# A nanobody against a CBS domain protein, one side chain at a time

An arginine sits in a short loop of the target, a CBS domain-containing protein from Actinomycetota. Around it, helices offer a nanobody a mix of leucines, glutamates and further arginines. All structures and binding effects described here were computed, and none has been checked by experiment.

Target sequence: MATIGDVMTKDVVTLSSDSTVSDAAQVMVQGGFGSVIVVHGRILLGILTERDVLRAAASEEDLRSASVERWMTPDPDTSGPDLDTEEAAGLMLSRGYRHLPVVVDGDLVGMASLRDVLSARIARR

Starting nanobody: QVQLVESGGGLVQAGGSLRLSCAASGFTFDIQPLAWFRRAPGKEREFVAAIDYDTGVTFYTDSVKGRFTISRDHAKNTVSLQMNSLRPEDTAVYYCAAIGYEPLSDELERYWGQGTRVTVSA

A model of the two together, with the target as the first chain:
Amino acid sequence: MATIGDVMTKDVVTLSSDSTVSDAAQVMVQGGFGSVIVVHGRILLGILTERDVLRAAASEEDLRSASVERWMTPDPDTSGPDLDTEEAAGLMLSRGYRHLPVVVDGDLVGMASLRDVLSARIARR
Amino acid sequence: QVQLVESGGGLVQAGGSLRLSCAASGFTFDIQPLAWFRRAPGKEREFVAAIDYDTGVTFYTDSVKGRFTISRDHAKNTVSLQMNSLRPEDTAVYYCAAIGYEPLSDELERYWGQGTRVTVSA
Repeated sequence: MATIGDVMTKDVVTLSSDSTVSDAAQVMVQGGFGSVIVVHGRILLGILTERDVLRAAASEEDLRSASVERWMTPDPDTSGPDLDTEEAAGLMLSRGYRHLPVVVDGDLVGMASLRDVLSARIARR
Repeated sequence: QVQLVESGGGLVQAGGSLRLSCAASGFTFDIQPLAWFRRAPGKEREFVAAIDYDTGVTFYTDSVKGRFTISRDHAKNTVSLQMNSLRPEDTAVYYCAAIGYEPLSDELERYWGQGTRVTVSA
């Protein structure tokens, strides 16, 4: 049985809390990501999605000065790396989470998607 | 238009079996997991079982492992939950759910049926 640590992405693209929504949009477009993690140092602060970018754009705020910290979802639920993928799938399905940040002592060490968790037991491409 | 209709609930004695079915319409199953949830009186809905459409891999909450089996019939667009060795604590309204990925969001969309009641007497 695989764990979250076995299937998570370790190269998580992050933004600092003083980044702008424009910075976040550029990262999402360049990387093809639907969300980005907001940190202070290694400490997880929140998650910003494409929907949040759209909300900020719709607010008539200048995205080049709009703070990611203002528009992010703060304090998302997290997991440790030792949670097995079957338990992780149950948690994510129960709570409606598409992504689950992985932390150790508050430090962000990775992120797992529901798709990664569901496909972890199948070596198919 | 997504529609999910559950059936097969009823009253059964402890140790007995029931088979729930969920008829789905208004979408294809090619990329969406299907799941069963349940709600006991006074509690929130809880996850019971899921089946990944693409791979057929199944997932179960600990309390039902070895007793419940989720399966899918591609020809009929149905998902079933075979419930064996039923216990009074399995008493709940059981909901079929289709799981989708909400566009532009970090949340799952969950489409619910209306539910079917299962009562397990001692």

Residues are numbered sequentially along each chain, without an antibody numbering scheme. In the starting model, the binder's CDR3 loop ran along that arginine, R98, and its neighbours G96, Y97 and H99, reaching across to target E50 and R51. CDR2 and nearby framework residues covered the helices bearing target E86, L93, L118 and I122. Each mutant was made from the best design so far and compared with it.

## CDR3 and the target's central loop

The first mutation, R110Y, replaced a CDR3 arginine that hydrogen-bonded to the backbone of target L93 and S94. The modelled interface improved, and the mutation was kept. Tyrosine bonded to the backbone of L93 and G96 and rested against G96, although binder T58 lost its backbone bond to target R121. Glycine leaves its backbone exposed, which may suit a flat ring tipped with a hydroxyl.

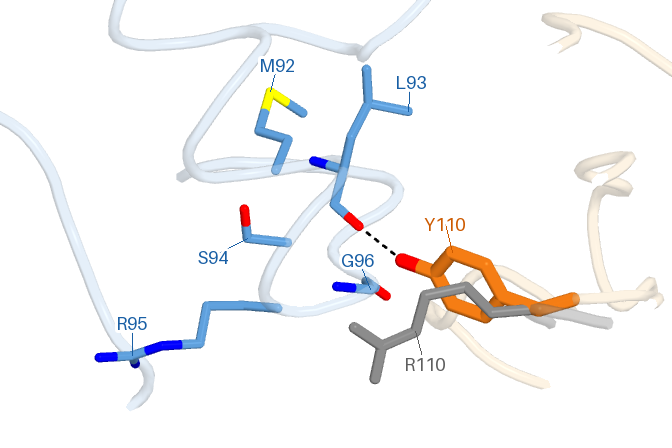
R110Y near target L93, S94 and G96, with the old side chain in gray, the new one in orange and target residues in blue. Throughout, dashed lines are the polar contacts of just the one model drawn; the text goes by what most predictions agree on, which may be fewer bonds.

Y101R changed a CDR3 tyrosine that lay against target R98. Computed binding went down sharply, and tyrosine stayed. The mutant could not be placed reliably on the target, so its contacts are unknown, but repulsion between the new arginine and R98 is a plausible cause.

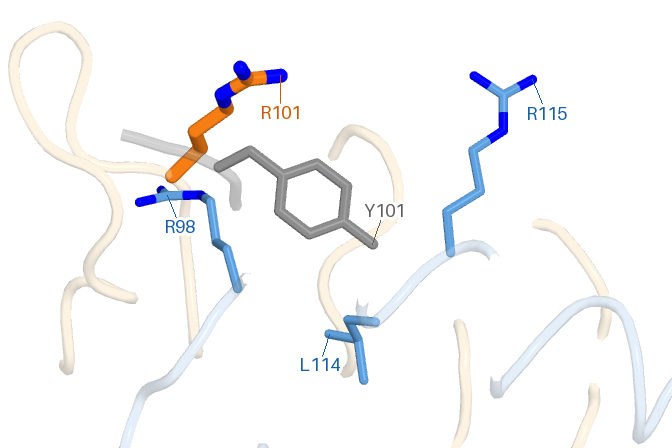
Y101R beside target R98, L114 and R115.

E107R reversed the charge of a CDR3 glutamate that only grazed target G96 and R98. This mutant scored far above the best design so far and took its place. The arginine lay against target Y97, and binder Y60 gained a backbone hydrogen bond to target E86. Arginine's flat, charged tip pairs well with aromatic rings, which may account for part of the gain.

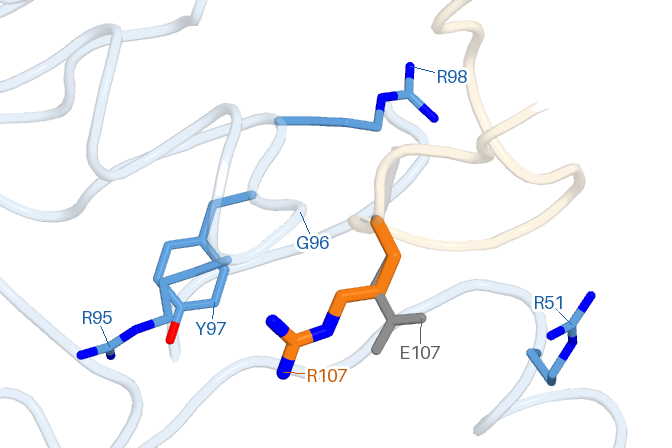
E107R with target R51, G96, Y97 and R98.

The same swap elsewhere in CDR3, E102R, replaced a glutamate that formed a salt bridge with target R51. The modelled interface deteriorated greatly, and the mutation was dropped. The new arginine hardly reached R51 or R98, while binder L104 lost its packing against R51 and binder V57 left target I122. A positive charge probably sat poorly between the target's arginines.

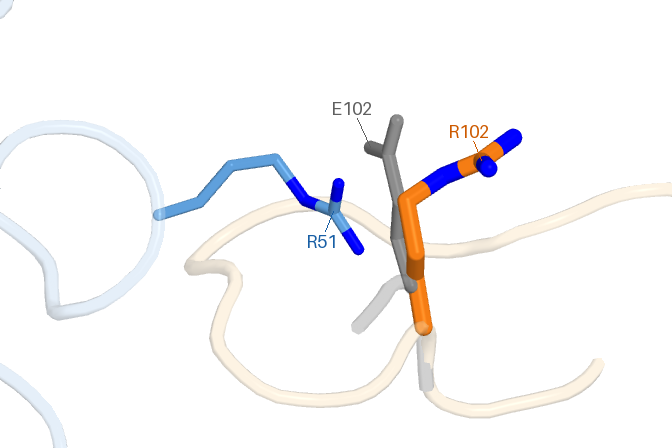
E102R next to target R51.

D106T altered a CDR3 aspartate that touched target I47, hydrogen-bonded to H99 and paired backbones with R98. Computed binding fell steeply, so aspartate was retained. No dependable bound arrangement emerged. Threonine is neutral and branches close to the backbone, and either property could have unsettled this closely fitted stretch.

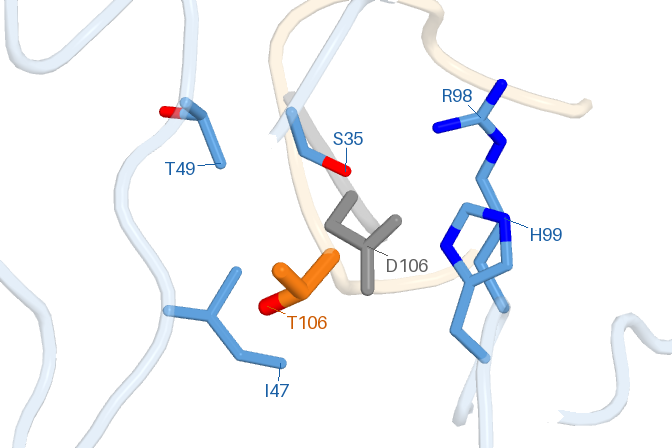
D106T among target S35, I47, R98 and H99.

Next door, S105Q lengthened a serine that made a backbone hydrogen bond to target R98. The mutant scored above the best design so far and was carried forward. Glutamine lay against target R51, and binder L104 gained a backbone bond to target T49 and contact with L54. Meanwhile R51 lost its salt bridge with binder E102, its bond to P103 and its packing with L104. The longer polar side chain seems to have favored a different fit around R51.

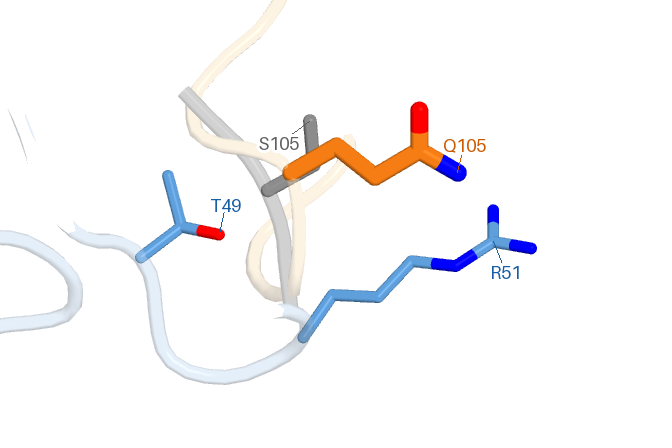
S105Q beside target T49 and R51.

E102Q then removed the charge from binder E102, which by now had no stable contact with the target. Computed binding went down by a large margin, and glutamate remained. Glutamine found no partner either, and binder Y60 lost its bond to target E86. Local contacts do not explain this, though both mutants at 102 fit a longer-range benefit of negative charge near the target's arginines.

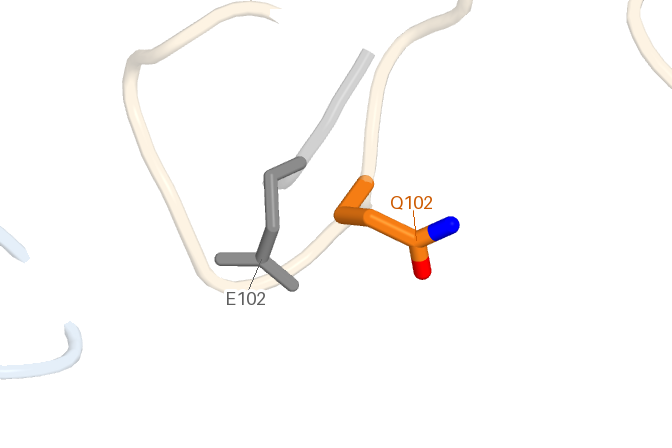
E102Q, with no target residue close enough to be drawn.

## CDR1 and the helical leucines

P33V exchanged a CDR1 proline that touched target L118. The modelled interface improved, and valine joined the design. It settled against target L93, while binder Q32 gained a hydrogen bond to target R115. In CDR3, L104 traded target L54 for R51, and D106 gained contact with target I47 but lost a bond to S35. Valine may have preserved a hydrophobic contact while relaxing proline's constraint on the backbone.

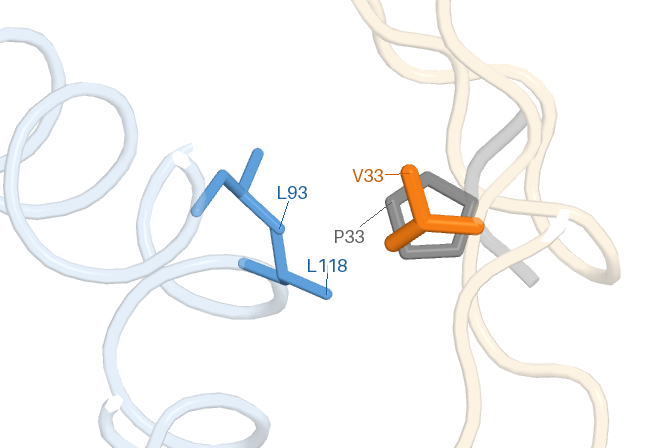
P33V with target L93 and L118.

## Polar and nonpolar contacts in CDR3 and CDR2

Q105L put leucine in place of the CDR3 glutamine lying against target R51. It scored below the best design so far and was set aside. Leucine still touched R51, but binder L104 lost contact with target E50. A polar amide probably suits these charged surroundings better than a hydrocarbon of similar size.

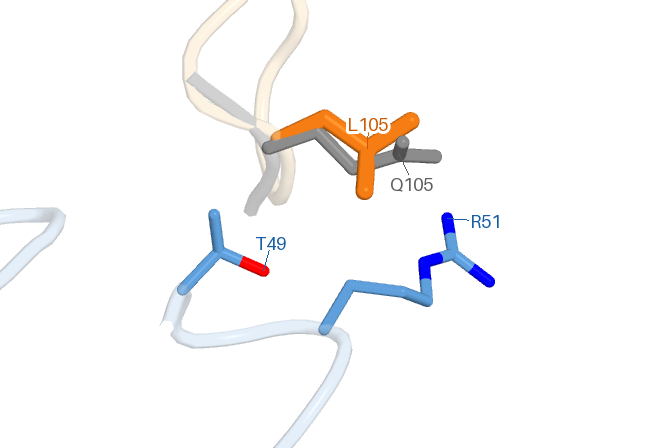
Q105L beside target T49 and R51.

In CDR2, F59D replaced a phenylalanine that spanned target E86, A89, L118 and R121. The modelled interface deteriorated severely, and phenylalanine stayed. Aspartate held no lasting contact and the binder shifted, separating its T55 from target I122 and its Y60 from target E86. The likely cost was losing a broad nonpolar surface, perhaps compounded by bringing an acid toward E86.

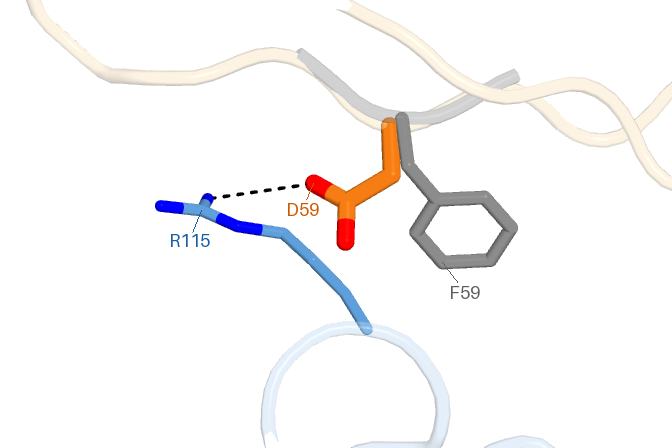
F59D with target R115, showing the old binder laid onto the new pose.

D106N made a subtler change to the CDR3 aspartate, which now touched target S35, I47 and H99 and hydrogen-bonded to H99. Computed binding dropped sharply, and the mutation was discarded. Asparagine bonded to both the side chain and backbone of H99 but no longer touched S35 or I47, while binder Y101 gained contact with target L114. Together with D106T, this suggests that aspartate's charge or exact fit mattered beyond hydrogen bonding alone.

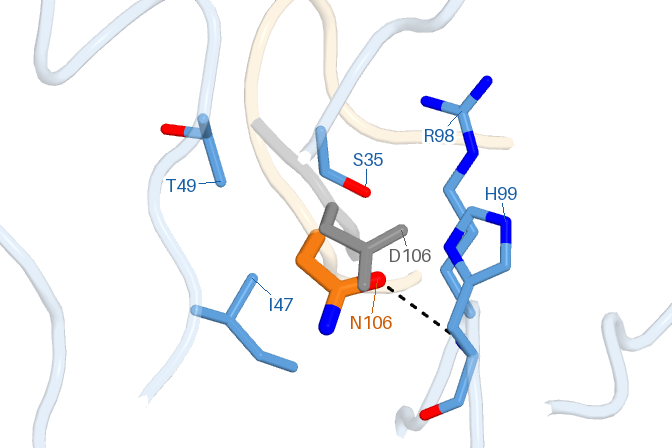
D106N among target S35, I47, R98 and H99.

V57Q swapped a CDR2 valine that rested on target R121 and I122. The mutant scored below the best design so far, leaving valine in place. Glutamine reached the same residues, but packing was lost between binder F59 and target E86, L104 and target E50, and D106 and target I47. A compact hydrophobic group may seat the binder better against this helix.

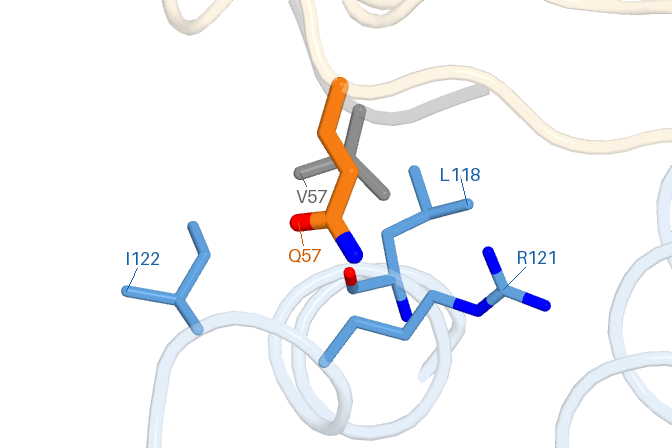
V57Q against target L118, R121 and I122.

D52K reversed the charge of a CDR2 aspartate that formed a salt bridge with target R115. Computed binding went down, and aspartate was kept. Lysine touched target L118, and binder E102 regained its bridge to target R51, but R115 lost both its salt bridge and its bond to binder Q32. An acid appears to be the better neighbour for R115.

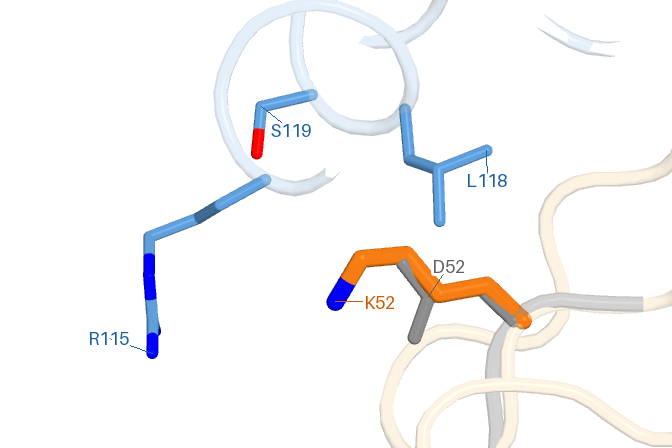
D52K near target R115, L118 and S119.

## CDR3 rings along the target's loop

Y101Q substituted an amide for the binder's ring against target R98. The modelled interface deteriorated, and the mutation was not kept. Glutamine touched and hydrogen-bonded to R98, as did the backbones of binder E102 and Q105, while binder Q32 lost its bond to target R115. The added polar contacts apparently did not make up for the tyrosine.

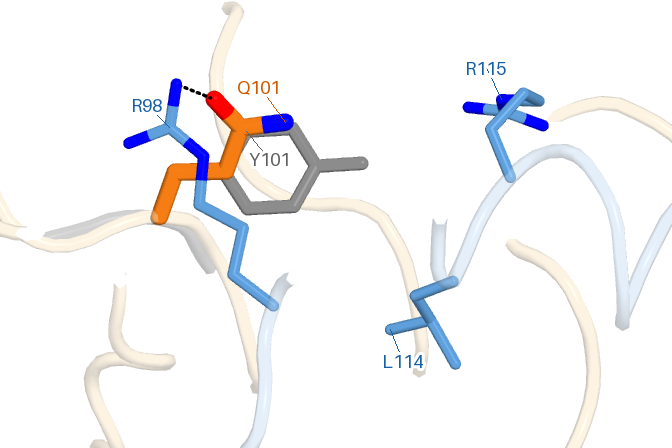
Y101Q beside target R98, L114 and R115.

Y101E placed an acid where that same tyrosine met target R98. This mutant scored below the best design so far, so tyrosine again remained. Glutamate formed a salt bridge with R98 and binder Q105 gained a backbone bond to it, but binder Q32 and D52 both lost their links to target R115. Across the substitutions at 101, a ring seemed to suit R98 best and a positive charge least.

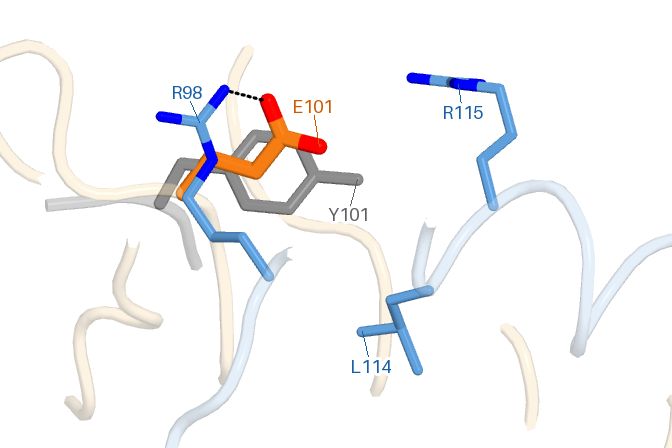
Y101E with target R98, L114 and R115.

Y110N shortened the binder tyrosine that covered target G96 and bonded to the backbone of L93 and G96. Computed binding went down heavily, and tyrosine was retained. The complex had no trustworthy arrangement from which to read contacts. Both arginine and tyrosine had reached the target backbone from here, and asparagine may simply have been too short.

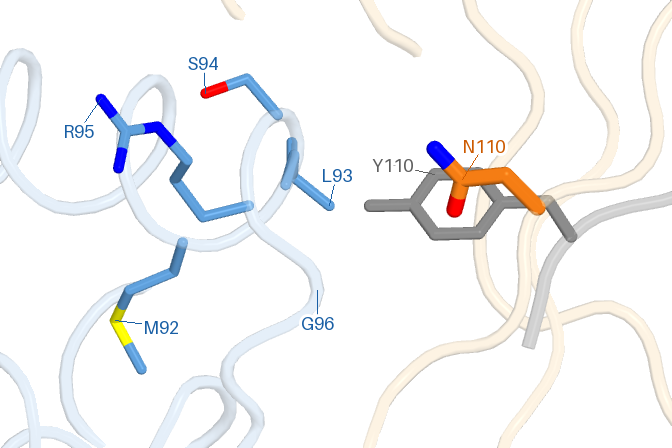
Y110N near target L93, S94 and G96.

## CDR3 at target E50 and R51

L104G removed the side chain of a binder leucine that lay against target E50 and R51 and paired backbones with R51. The mutant scored far below the best design so far and was dropped. Its position on the target was uncertain. Glycine can still make backbone bonds, so lost packing and added loop flexibility are the likelier causes.

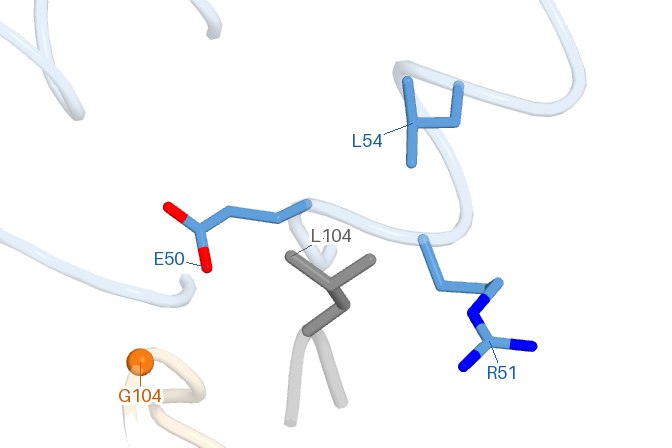
L104G with target E50, R51 and L54, showing the variant laid onto the earlier design's pose.

L104K replaced the same leucine, at target E50 and R51, with a long, charged side chain. The modelled interface deteriorated greatly, and leucine stayed. Lysine preserved the backbone bond to R51 but not the packing, and binder D106 lost contact with target I47. No salt bridge to E50 appeared, suggesting that this position needed nonpolar bulk despite its charged neighbours.

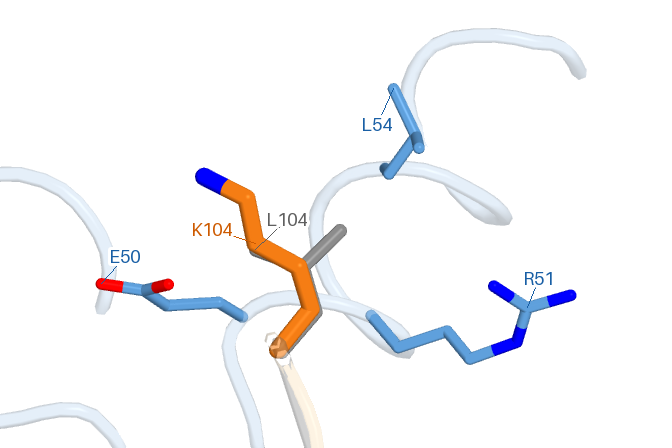
L104K beside target E50, R51 and L54.

## The whole interface

The best design overall carried P33V, S105Q, E107R and R110Y. It scored far above the starting nanobody, and its interface was predicted with confidence.

Its sequence: QVQLVESGGGLVQAGGSLRLSCAASGFTFDIQVLAWFRRAPGKEREFVAAIDYDTGVTFYTDSVKGRFTISRDHAKNTVSLQMNSLRPEDTAVYYCAAIGYEPLQDRLEYYWGQGTRVTVSA

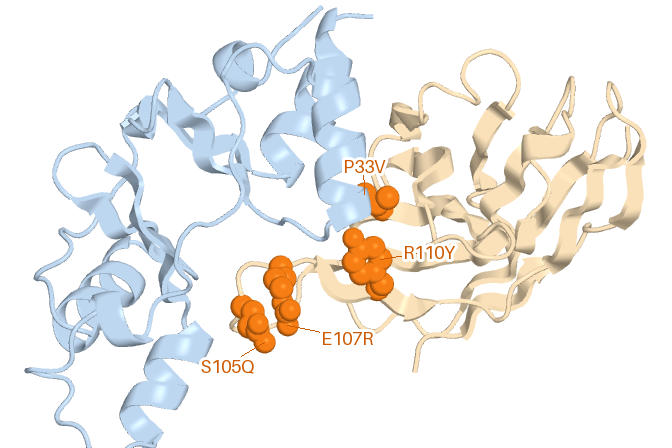
The whole final complex, with the target in pale blue, the binder in pale orange and side chains that differ from the start as orange spheres.

The predictions favored a CDR3 that gripped the target's backbone, with binder L104 bonding to R51, L108 to G96 and Y110 to L93 and G96, each backed by side-chain packing. They also favored tyrosine at 101 against target R98, glutamine at 105 against R51 and aspartate at 106 beside H99. Glutamate at 102 and arginine at 107 were strongly preferred to the alternatives compared, although neither held a steady contact in the final model.

On the helical face, the models favored hydrophobic binder residues: V33 on target L93, V57 on R121 and I122, and the ring of F59 over A89 and L118. Beside them, an acid at binder position 52 paired with target R115.

The changes to avoid, by these predictions, were positive charge at binder positions 52, 101, 102 and 104, neutral replacements for the acids at 102 and 106, and loss of bulk at 59, 101, 104 and 110. A new hydrogen bond or salt bridge did not raise computed binding when it came at the cost of a well-placed ring.